# Fitting a nanobody to a sulfur relay protein

A tryptophan sits just ahead of a tyrosine-rich helical stretch in our target, a TusE/DsrC/DsvC family sulfur relay protein from Thermodesulfobacteriota. The binder is a 122-residue nanobody with three binding loops, CDR1, CDR2 and CDR3. All structures and binding outcomes here are computed, and none has been measured.

Target sequence: MTSIESTGQPALILCTEDGTEIEFDEEGYFMDETQWSEAVCRKLAAQCGLTEMQDQHWKVLYAYREFYAYNGRAPLNKHLKSATGMSVLEMERLFPGGLKNGARRLCGLPNPKTCQ

Starting nanobody: QVQLVESGGGVVQPGRSLRLSCAASGFTYSIIPMGWYRQAPGKQRELVASILNILRITNYADSVKGRFTISRDNSKNTMYLQMNSLKPEDTAVYYCATSGSLNIRDGNEDHWGQGTQVTVSS

Computed backbone of the complex, before any changes:
């Protein structure tokens, strides 16, 4: 039988209840940021063990999104600290995977490698 | 479902004040960036003021700077527009709007209220 060719990292796909397929790149970032919503974000968070989103989580996620919308680039940790009033450690503890591997994906901003 | 409901419009004399409210529902907690727009008869809709909730950055059209103040009460999911020193030129239907996208000021907002009439006449 023919061997299956090795391919690159497949896109992660989340199917919504209405049948819409939301694609993520191999690093877990939205390929189409317009598909971000709180409902989609909750589903992604639940997949990494964050089953109950609280006000502090949303504050951090919306700090990412607002900063990007205003400045055209993702915030650094110092910008998040200033915007939210939380320490970096507090924000890291809120998300499985911390800021870089957790909140940065959950907030729906483009992959850092593609938004230079 | 996301709903935006404006209130506080009315008829007032020049130099008076009005406070508009925009109650939002259907979001879990934070309302994403929001703005007030207005449309006078025969004119295109224009941005009047916008606010970023977390960054607390506000922006105003030049025609209203110093007279209008946008603010927000997150505990009530309500945005306000305090309109002081009203002029006949401020007569318009005022709309609140919000966007789920990362482009918050381009006029292509995802959700709009029904509008509230403000009439400034002597």
């Amino acid at each position: 039988m023919t061997s299956i060719e090795s391919t690159g990292q497949p896109a992660l796909i989340l199917c919504t209840e209405d049948g819409t397929e939301i694609e993520f790149d191999e690093e877990g970032y939205f390929m189409d940021e317009t598909q971000w919503s709180e409902a989609v974000c909750r589903k992604l968070a639940a997949q990494c063990g964050l089953t109950e989103m609280q006000d502090q989580h949303w504050k951090v996620l919306y700090a990412y999104r607002e900063f990007y919308a205003y400045n055209g680039r993702a915030p650094l940790n110092k910008h998040l600290k200033s915007a939210t009033g939380m320490s970096v450690l507090e924000m890291e503890r809120l998300f499985p995977g911390g800021l870089k591997n957790g909140a940065r994906r959950l907030c729906g901003l483009p992959n850092p490698k593609t938004c230079q | 479902q996301v709903q935006l409901v404006e209130s506080g419009g009315g008829v007032v004399q020049p130099g008076r004040s009005l406070r508009l409210s925009c109650a939002a529902s259907g979001f879990t907690y934070s309302i994403i960036p929001m703005g007030w727009y207005r449309q006078a008869p025969g004119k295109q809709r224009e941005l009047v003021a916008s606010i970023l909730n977390i960054l607390r950055i506000t922006n105003y059209a030049d025609s209203v700077k110093g007279r209008f103040t946008i603010s927000r009460d997150n505990s009530k999911n309500t945005m306000y527009l305090q309109m002081n020193s009203l002029k006949p030129e401020d007569t318009a239907v005022y709309y609140c709007a919000t966007s789920g996208s990362l482009n918050i000021r381009d006029g292509n907002e995802d959700h709009w209220g029904q509008g509230t009439q403000v009439t400034v006449s002597s």

Numbering runs sequentially along each chain, without an antibody scheme. Mutations are always in the nanobody, and each variant is compared with the parent sequence, meaning the best design so far.

Variant 1. Q: The starting design has no reliable pose, so its contacts are unknown. How does predicted affinity change with S30A in CDR1 and N53R in CDR2? A: It falls. Removing a hydroxyl and adding a positive charge leaves the pose uncertain, with no contacts to explain the loss.

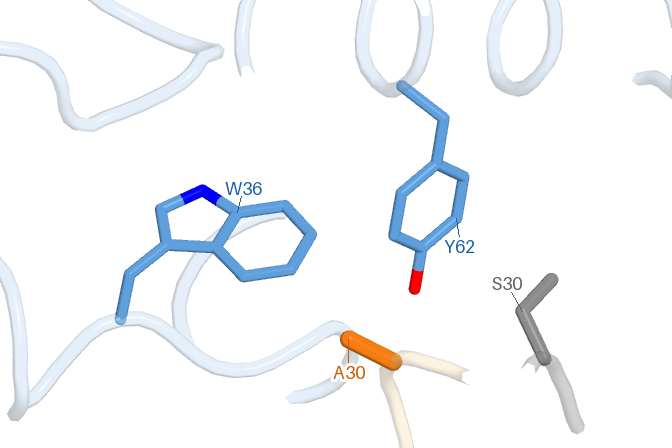
S30A is overlaid near target W36 and Y62, with the old side chain gray, the new one orange and target residues blue. Here and below, any dashes link polar atoms that lie close in one sampled model; only those that persist from model to model count as bonds in the text.

Variant 2. Q: Do L102F and I104V, enlarging one hydrophobic CDR3 side chain and trimming another, improve predicted binding, or are they a liability? A: They are a liability. The placement is still too doubtful to say why.

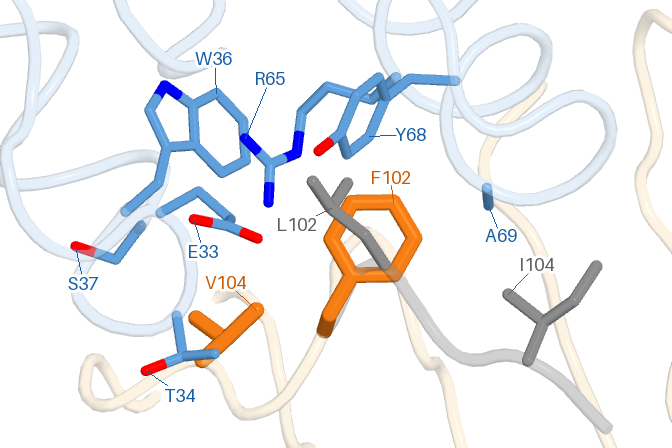
L102F and I104V appear with target E33, W36, R65, Y68 and A69.

Variant 3. Q: Do L55G in CDR2 and R105P in CDR3 improve predicted binding to the target? A: No, they make it worse. Glycine loosens a backbone and proline restricts it, so loop shapes may change, but there is no dependable pose to check.

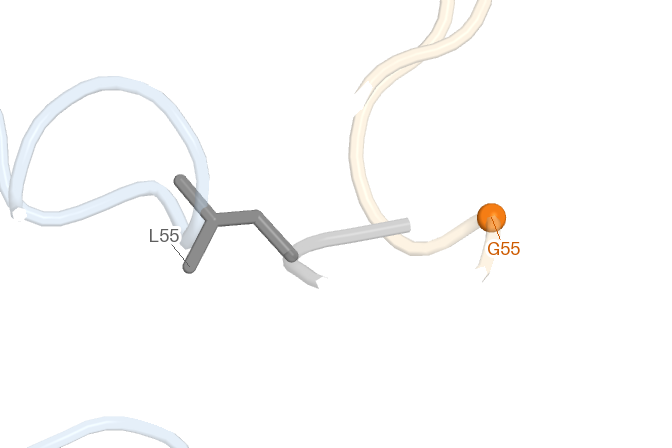
L55G is overlaid, with no target residue close enough to draw.

Variant 4. Q: What happens to predicted affinity with T28Y in CDR1 and L52N in CDR2? A: It drops. Adding an aromatic ring and trading leucine for a polar amide leaves the complex unresolved and the cause unknown.

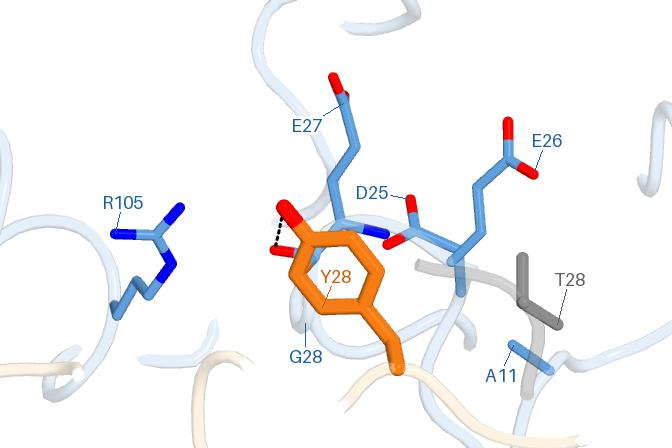
T28Y is overlaid near target D25, E26, E27 and R105.

Variant 5. Q: Do S30I in CDR1 and I54F in CDR2 help or hinder predicted binding? A: They hinder it. The added hydrophobic bulk yields no trustworthy pose to interpret, and the starting design remains the parent sequence.

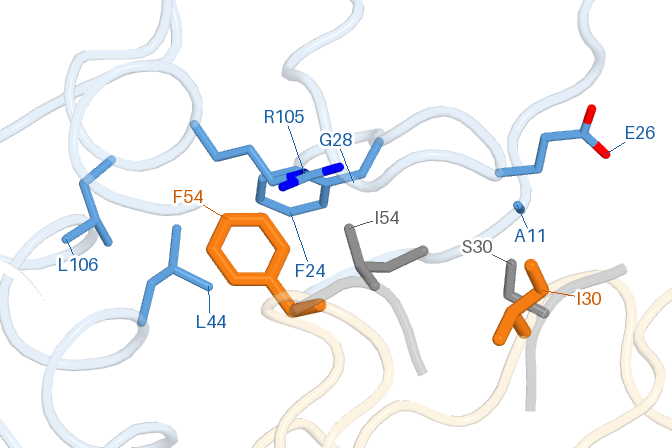
I54F and S30I are overlaid near target F24, E26, L44 and L106.

Variant 6. Q: Do Y29F and I32M, both in CDR1, improve predicted binding? A: Yes, and both are carried forward. A credible pose now appears, with binder M32 resting against target Y62, while binder F29 has no consistent contact. Flexible methionine may fit the ring better than branched isoleucine, though the two mutations' effects cannot be separated.

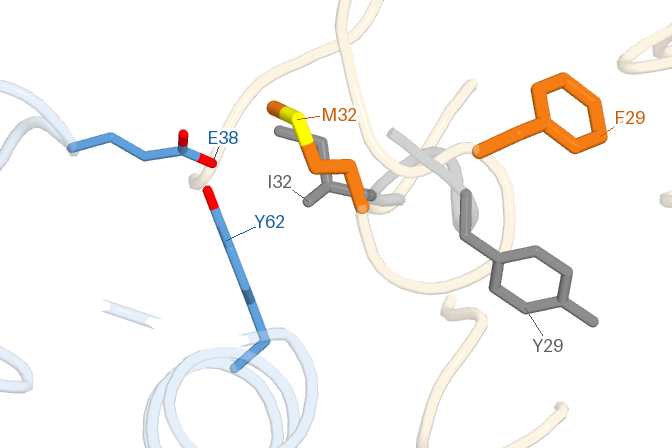
Y29F and I32M are overlaid near target E38 and Y62.

Variant 7. Q: In CDR1, I31 lies against target D55, W58 and Y62, while L102 in CDR3 only grazes target A69. How does predicted affinity respond to I31E with L102V? A: It falls sharply, and the pose becomes uncertain. Glutamate would put a negative charge beside an aspartate and two aromatic rings, a plausible mismatch, although the shorter valine may also contribute.

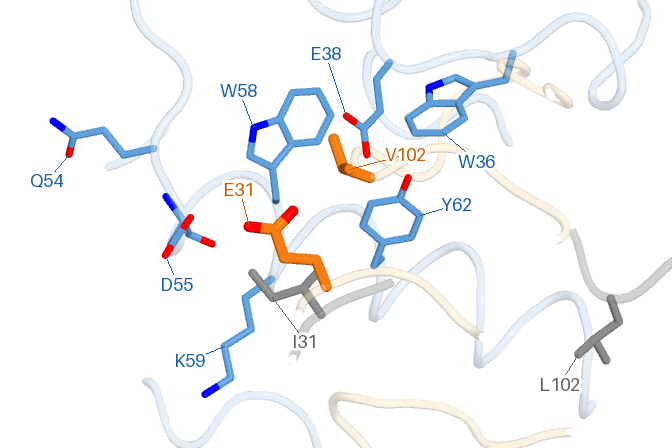
I31E and L102V are overlaid near target D55, W58, K59 and Y62.

Variant 8. Q: Binder M32 and P33 touch target Y62, binder L52 meets target E66 and Y70, and E109 in CDR3 has no stable partner. Are M32I, P33I, L52A and E109A together an asset or a liability? A: A predicted liability, with no clear pose. Reshaping the CDR1 contacts while shrinking the CDR2 leucine may loosen packing in both loops.

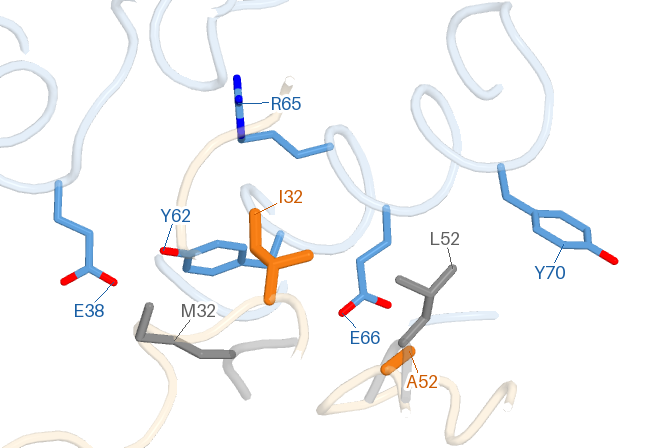
M32I and L52A are overlaid near target Y62, R65, E66 and Y70.

Variant 9. Q: Binder L55 both packs against target E66 and forms a backbone hydrogen bond to it. In CDR3, the G100 backbone bonds to target R65, while R105 and N108 lack lasting contacts. Do L55G, G100N, R105L and N108G improve predicted binding? A: No, they make it much worse, and the pose is no longer reliable. Lost leucine packing and floppier loops are possible causes, but four simultaneous mutations obscure the answer.

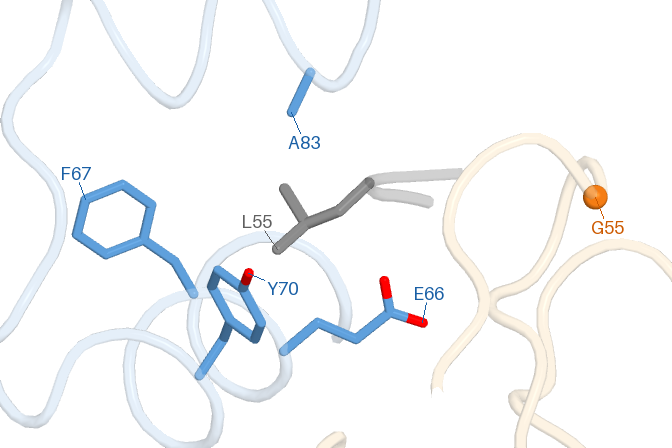
L55G is overlaid near target E66, F67, Y70 and A83.

Variant 10. Q: Binder I31 contacts target D55, W58 and Y62, and binder G100 bonds to target R65. What do I31L and G100N do to predicted affinity? A: They lower it, leaving no convincing pose. Leucine keeps the hydrophobicity but changes the branching, and asparagine restricts the backbone more than glycine, so either could disturb the fit.

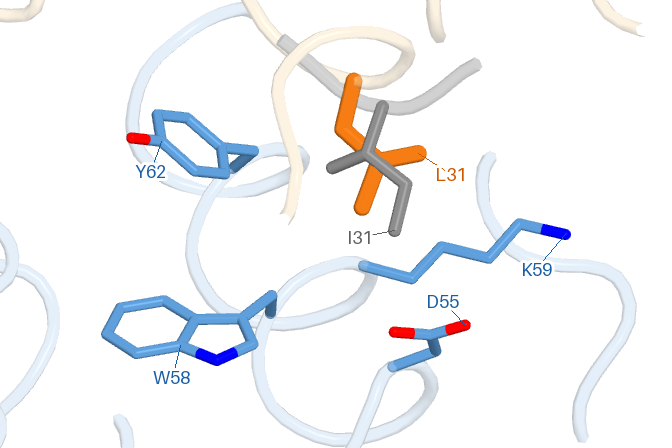
I31L appears with target D55, W58, K59 and Y62.

Variant 11. Q: Does G100N, at the backbone contact with target R65, help or hurt when paired with E109A, at a position without a regular partner? A: The pair hurts predicted binding badly, and the placement becomes doubtful. The glutamate might support CDR3's shape indirectly, but the contacts do not explain so large a loss.

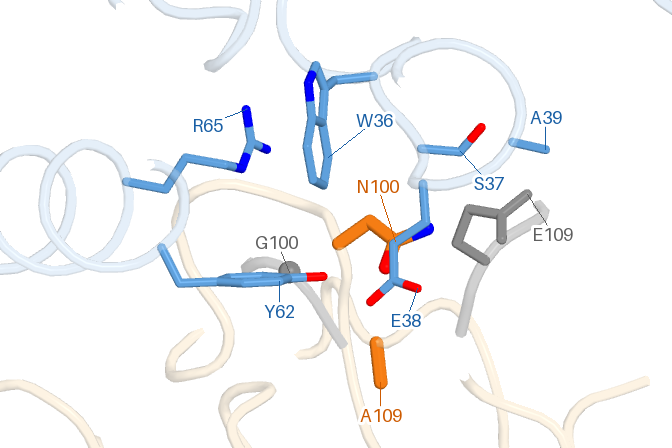
G100N and E109A appear with target W36, E38, Y62 and R65.

Variant 12. Q: Binder S30, N103 and R105 make no persistent contacts, while binder G100 bonds to target R65. Do S30G, G100N, N103R and R105K improve predicted binding? A: Yes, and all four join the parent sequence. Binder N100 keeps the backbone bond and leans on target W36, and binder R103 forms a salt bridge with target E33. The new glycine and lysine stay unengaged. The charge pair is an appealing explanation, since G100N also appears in three losing variants, but it is not tested alone.

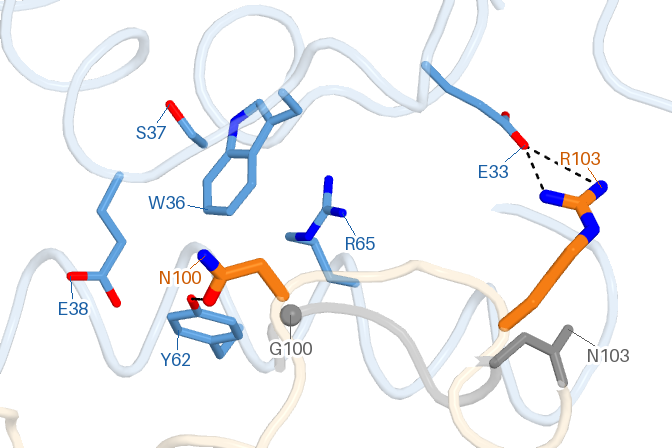
G100N and N103R appear with target E33, W36, Y62 and R65.

Variant 13. Q: Binder L55 still packs against and bonds to target E66, and binder K105 has no firm contact. How does predicted affinity move with L55G and K105R? A: It drops steeply, and no dependable pose remains. Because K105R is a conservative return to the original residue, suspicion falls on L55G, which removes packing and may loosen the bonded backbone.

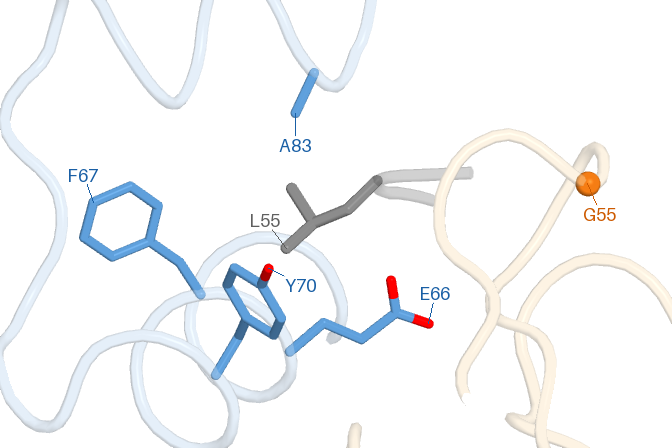
L55G is overlaid beside target E66, F67, Y70 and A83.

Variant 14. Q: In CDR2, R56 brushes target S82 and A83, while binder L102 now nestles among target E33, R65, Y68 and L109. Are R56K and L102Y an improvement or a liability? A: A severe predicted liability, leaving the pose in doubt. Tyrosine may be the wrong shape for the space leucine fills, though the lysine cannot be cleared of blame.

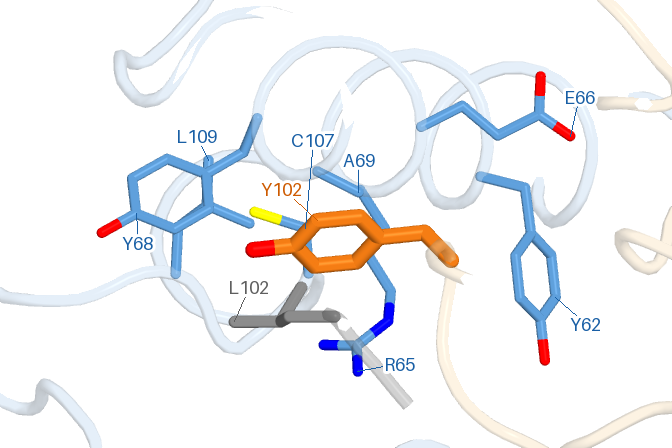
L102Y is overlaid near target R65, Y68, A69 and L109.

Variant 15. Q: Binder N100 touches target W36 and bonds to R65, and binder L102 sits among target E33, R65, Y68 and L109. Do N100S and L102F improve predicted binding? A: No, they make it far worse. Yet both positions keep their contacts, and the phenylalanine also reaches target A69. Contacts alone do not explain this result, though the rigid ring might strain the fit.

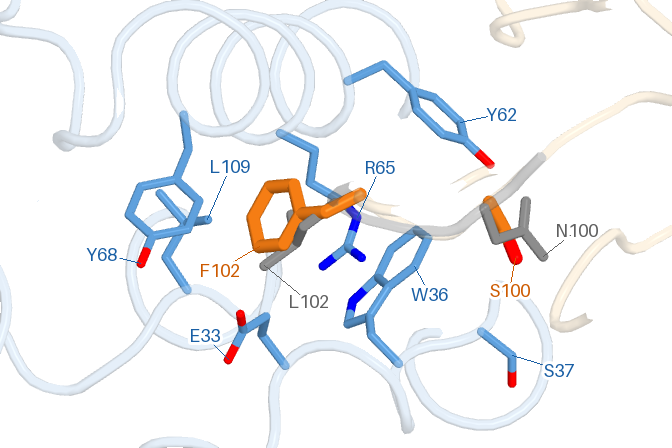
L102F and N100S appear with target E33, W36, R65, Y68 and L109.

Variant 16. Q: In CDR1, P33 rests on target Y62 and E66, while binder R56 skims target S82 and A83. What change in predicted affinity follows P33R and R56A? A: It rises greatly, and both mutations are kept. Neither new residue holds a steady contact, but the nanobody shifts. Binder T28 gains a hydrogen bond to target E38, and binder F29 settles against target D55 and W58. Meanwhile binder I31 leaves target W58 and Y62, and binder N100 leaves target W36. The benefit seems indirect, perhaps because removing proline lets CDR1 rearrange or because alanine makes room.

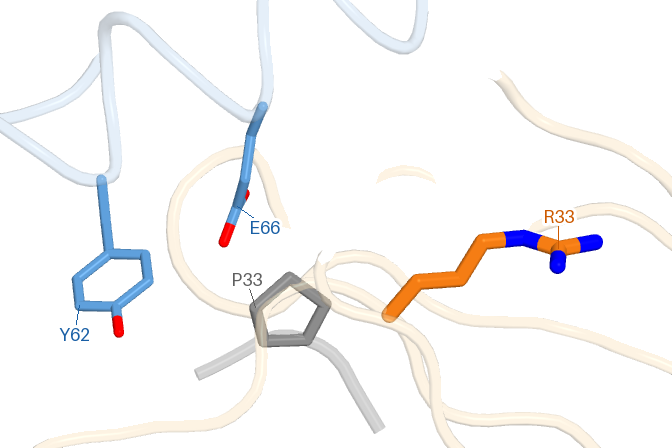
P33R appears with target Y62 and E66.

Variant 17. Q: Binder F29 lies against target D55, W58, K59 and Y62 and has a backbone bond to target E38. The backbone of binder N53 bonds to target E66. Do F29H and N53L improve predicted binding, or are they a liability? A: Neither; they are about neutral, so the parent sequence stays. Binder L53 keeps its bond, as a backbone contact readily can. Binder H29 packs only against target E38, and binder T28 loses its hydrogen bond. The contacts do not explain why these losses cost so little.

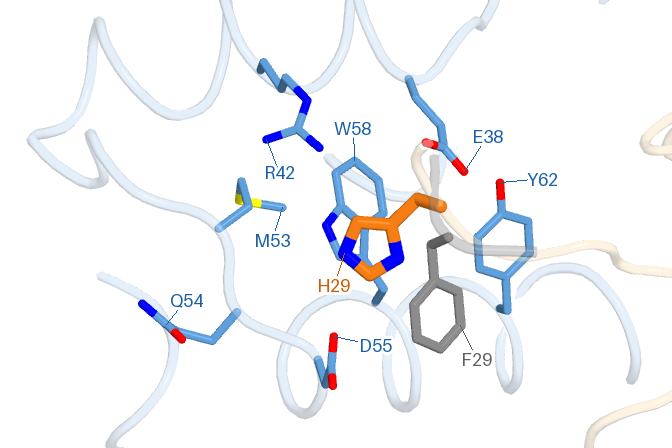
F29H appears with target E38, D55, W58 and Y62.

The best design overall is variant 16, predicted to bind far better than the start and with a confidently modelled interface. It carries Y29F, S30G, I32M, P33R, R56A, G100N, N103R and R105K.

Final nanobody: QVQLVESGGGVVQPGRSLRLSCAASGFTFGIMRMGWYRQAPGKQRELVASILNILAITNYADSVKGRFTISRDNSKNTMYLQMNSLKPEDTAVYYCATSNSLRIKDGNEDHWGQGTQVTVSS

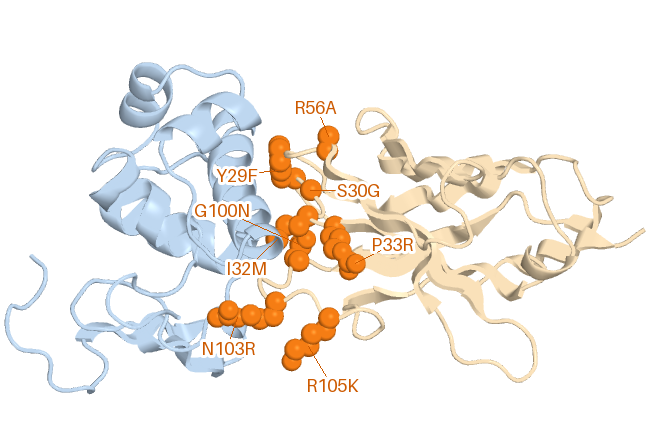
The final complex shows the target in pale blue and the binder in pale orange, with side chains that differ from the start as orange spheres.

What does this target want from a binder? The predictions favor hydrophobic side chains along its helical surface from D55 to Y70. In CDR1, F29 covers target D55, W58, K59 and Y62, and flexible M32 meets target Y62, R65 and E66. In CDR2, aliphatic L52 and I57 contact target Y70, while binder I54 and L55 cover the area around target E66. In CDR3, L102 fits among target E33, R65, Y68 and L109, and binder I104 touches target A69.

Polar contacts complete the modelled fit. The backbone of binder residues 53 to 55 bonds to target E66, and that of binder N100 to target R65. Binder T28 bonds to target E38, and the long, positive R103 of CDR3 engages target E33 and Y68.

The predictions favor keeping leucine at binder positions 55 and 102, as every variant with glycine at the former, or valine, phenylalanine or tyrosine at the latter, loses ground. They also caution against glutamate at position 31 when it faces target D55, tolerate histidine at 29 paired with leucine at 53, and favor arginine at 33 with alanine at 56, although neither grips the target. Every variant changes at least two residues, so these preferences are best read as clues about combinations.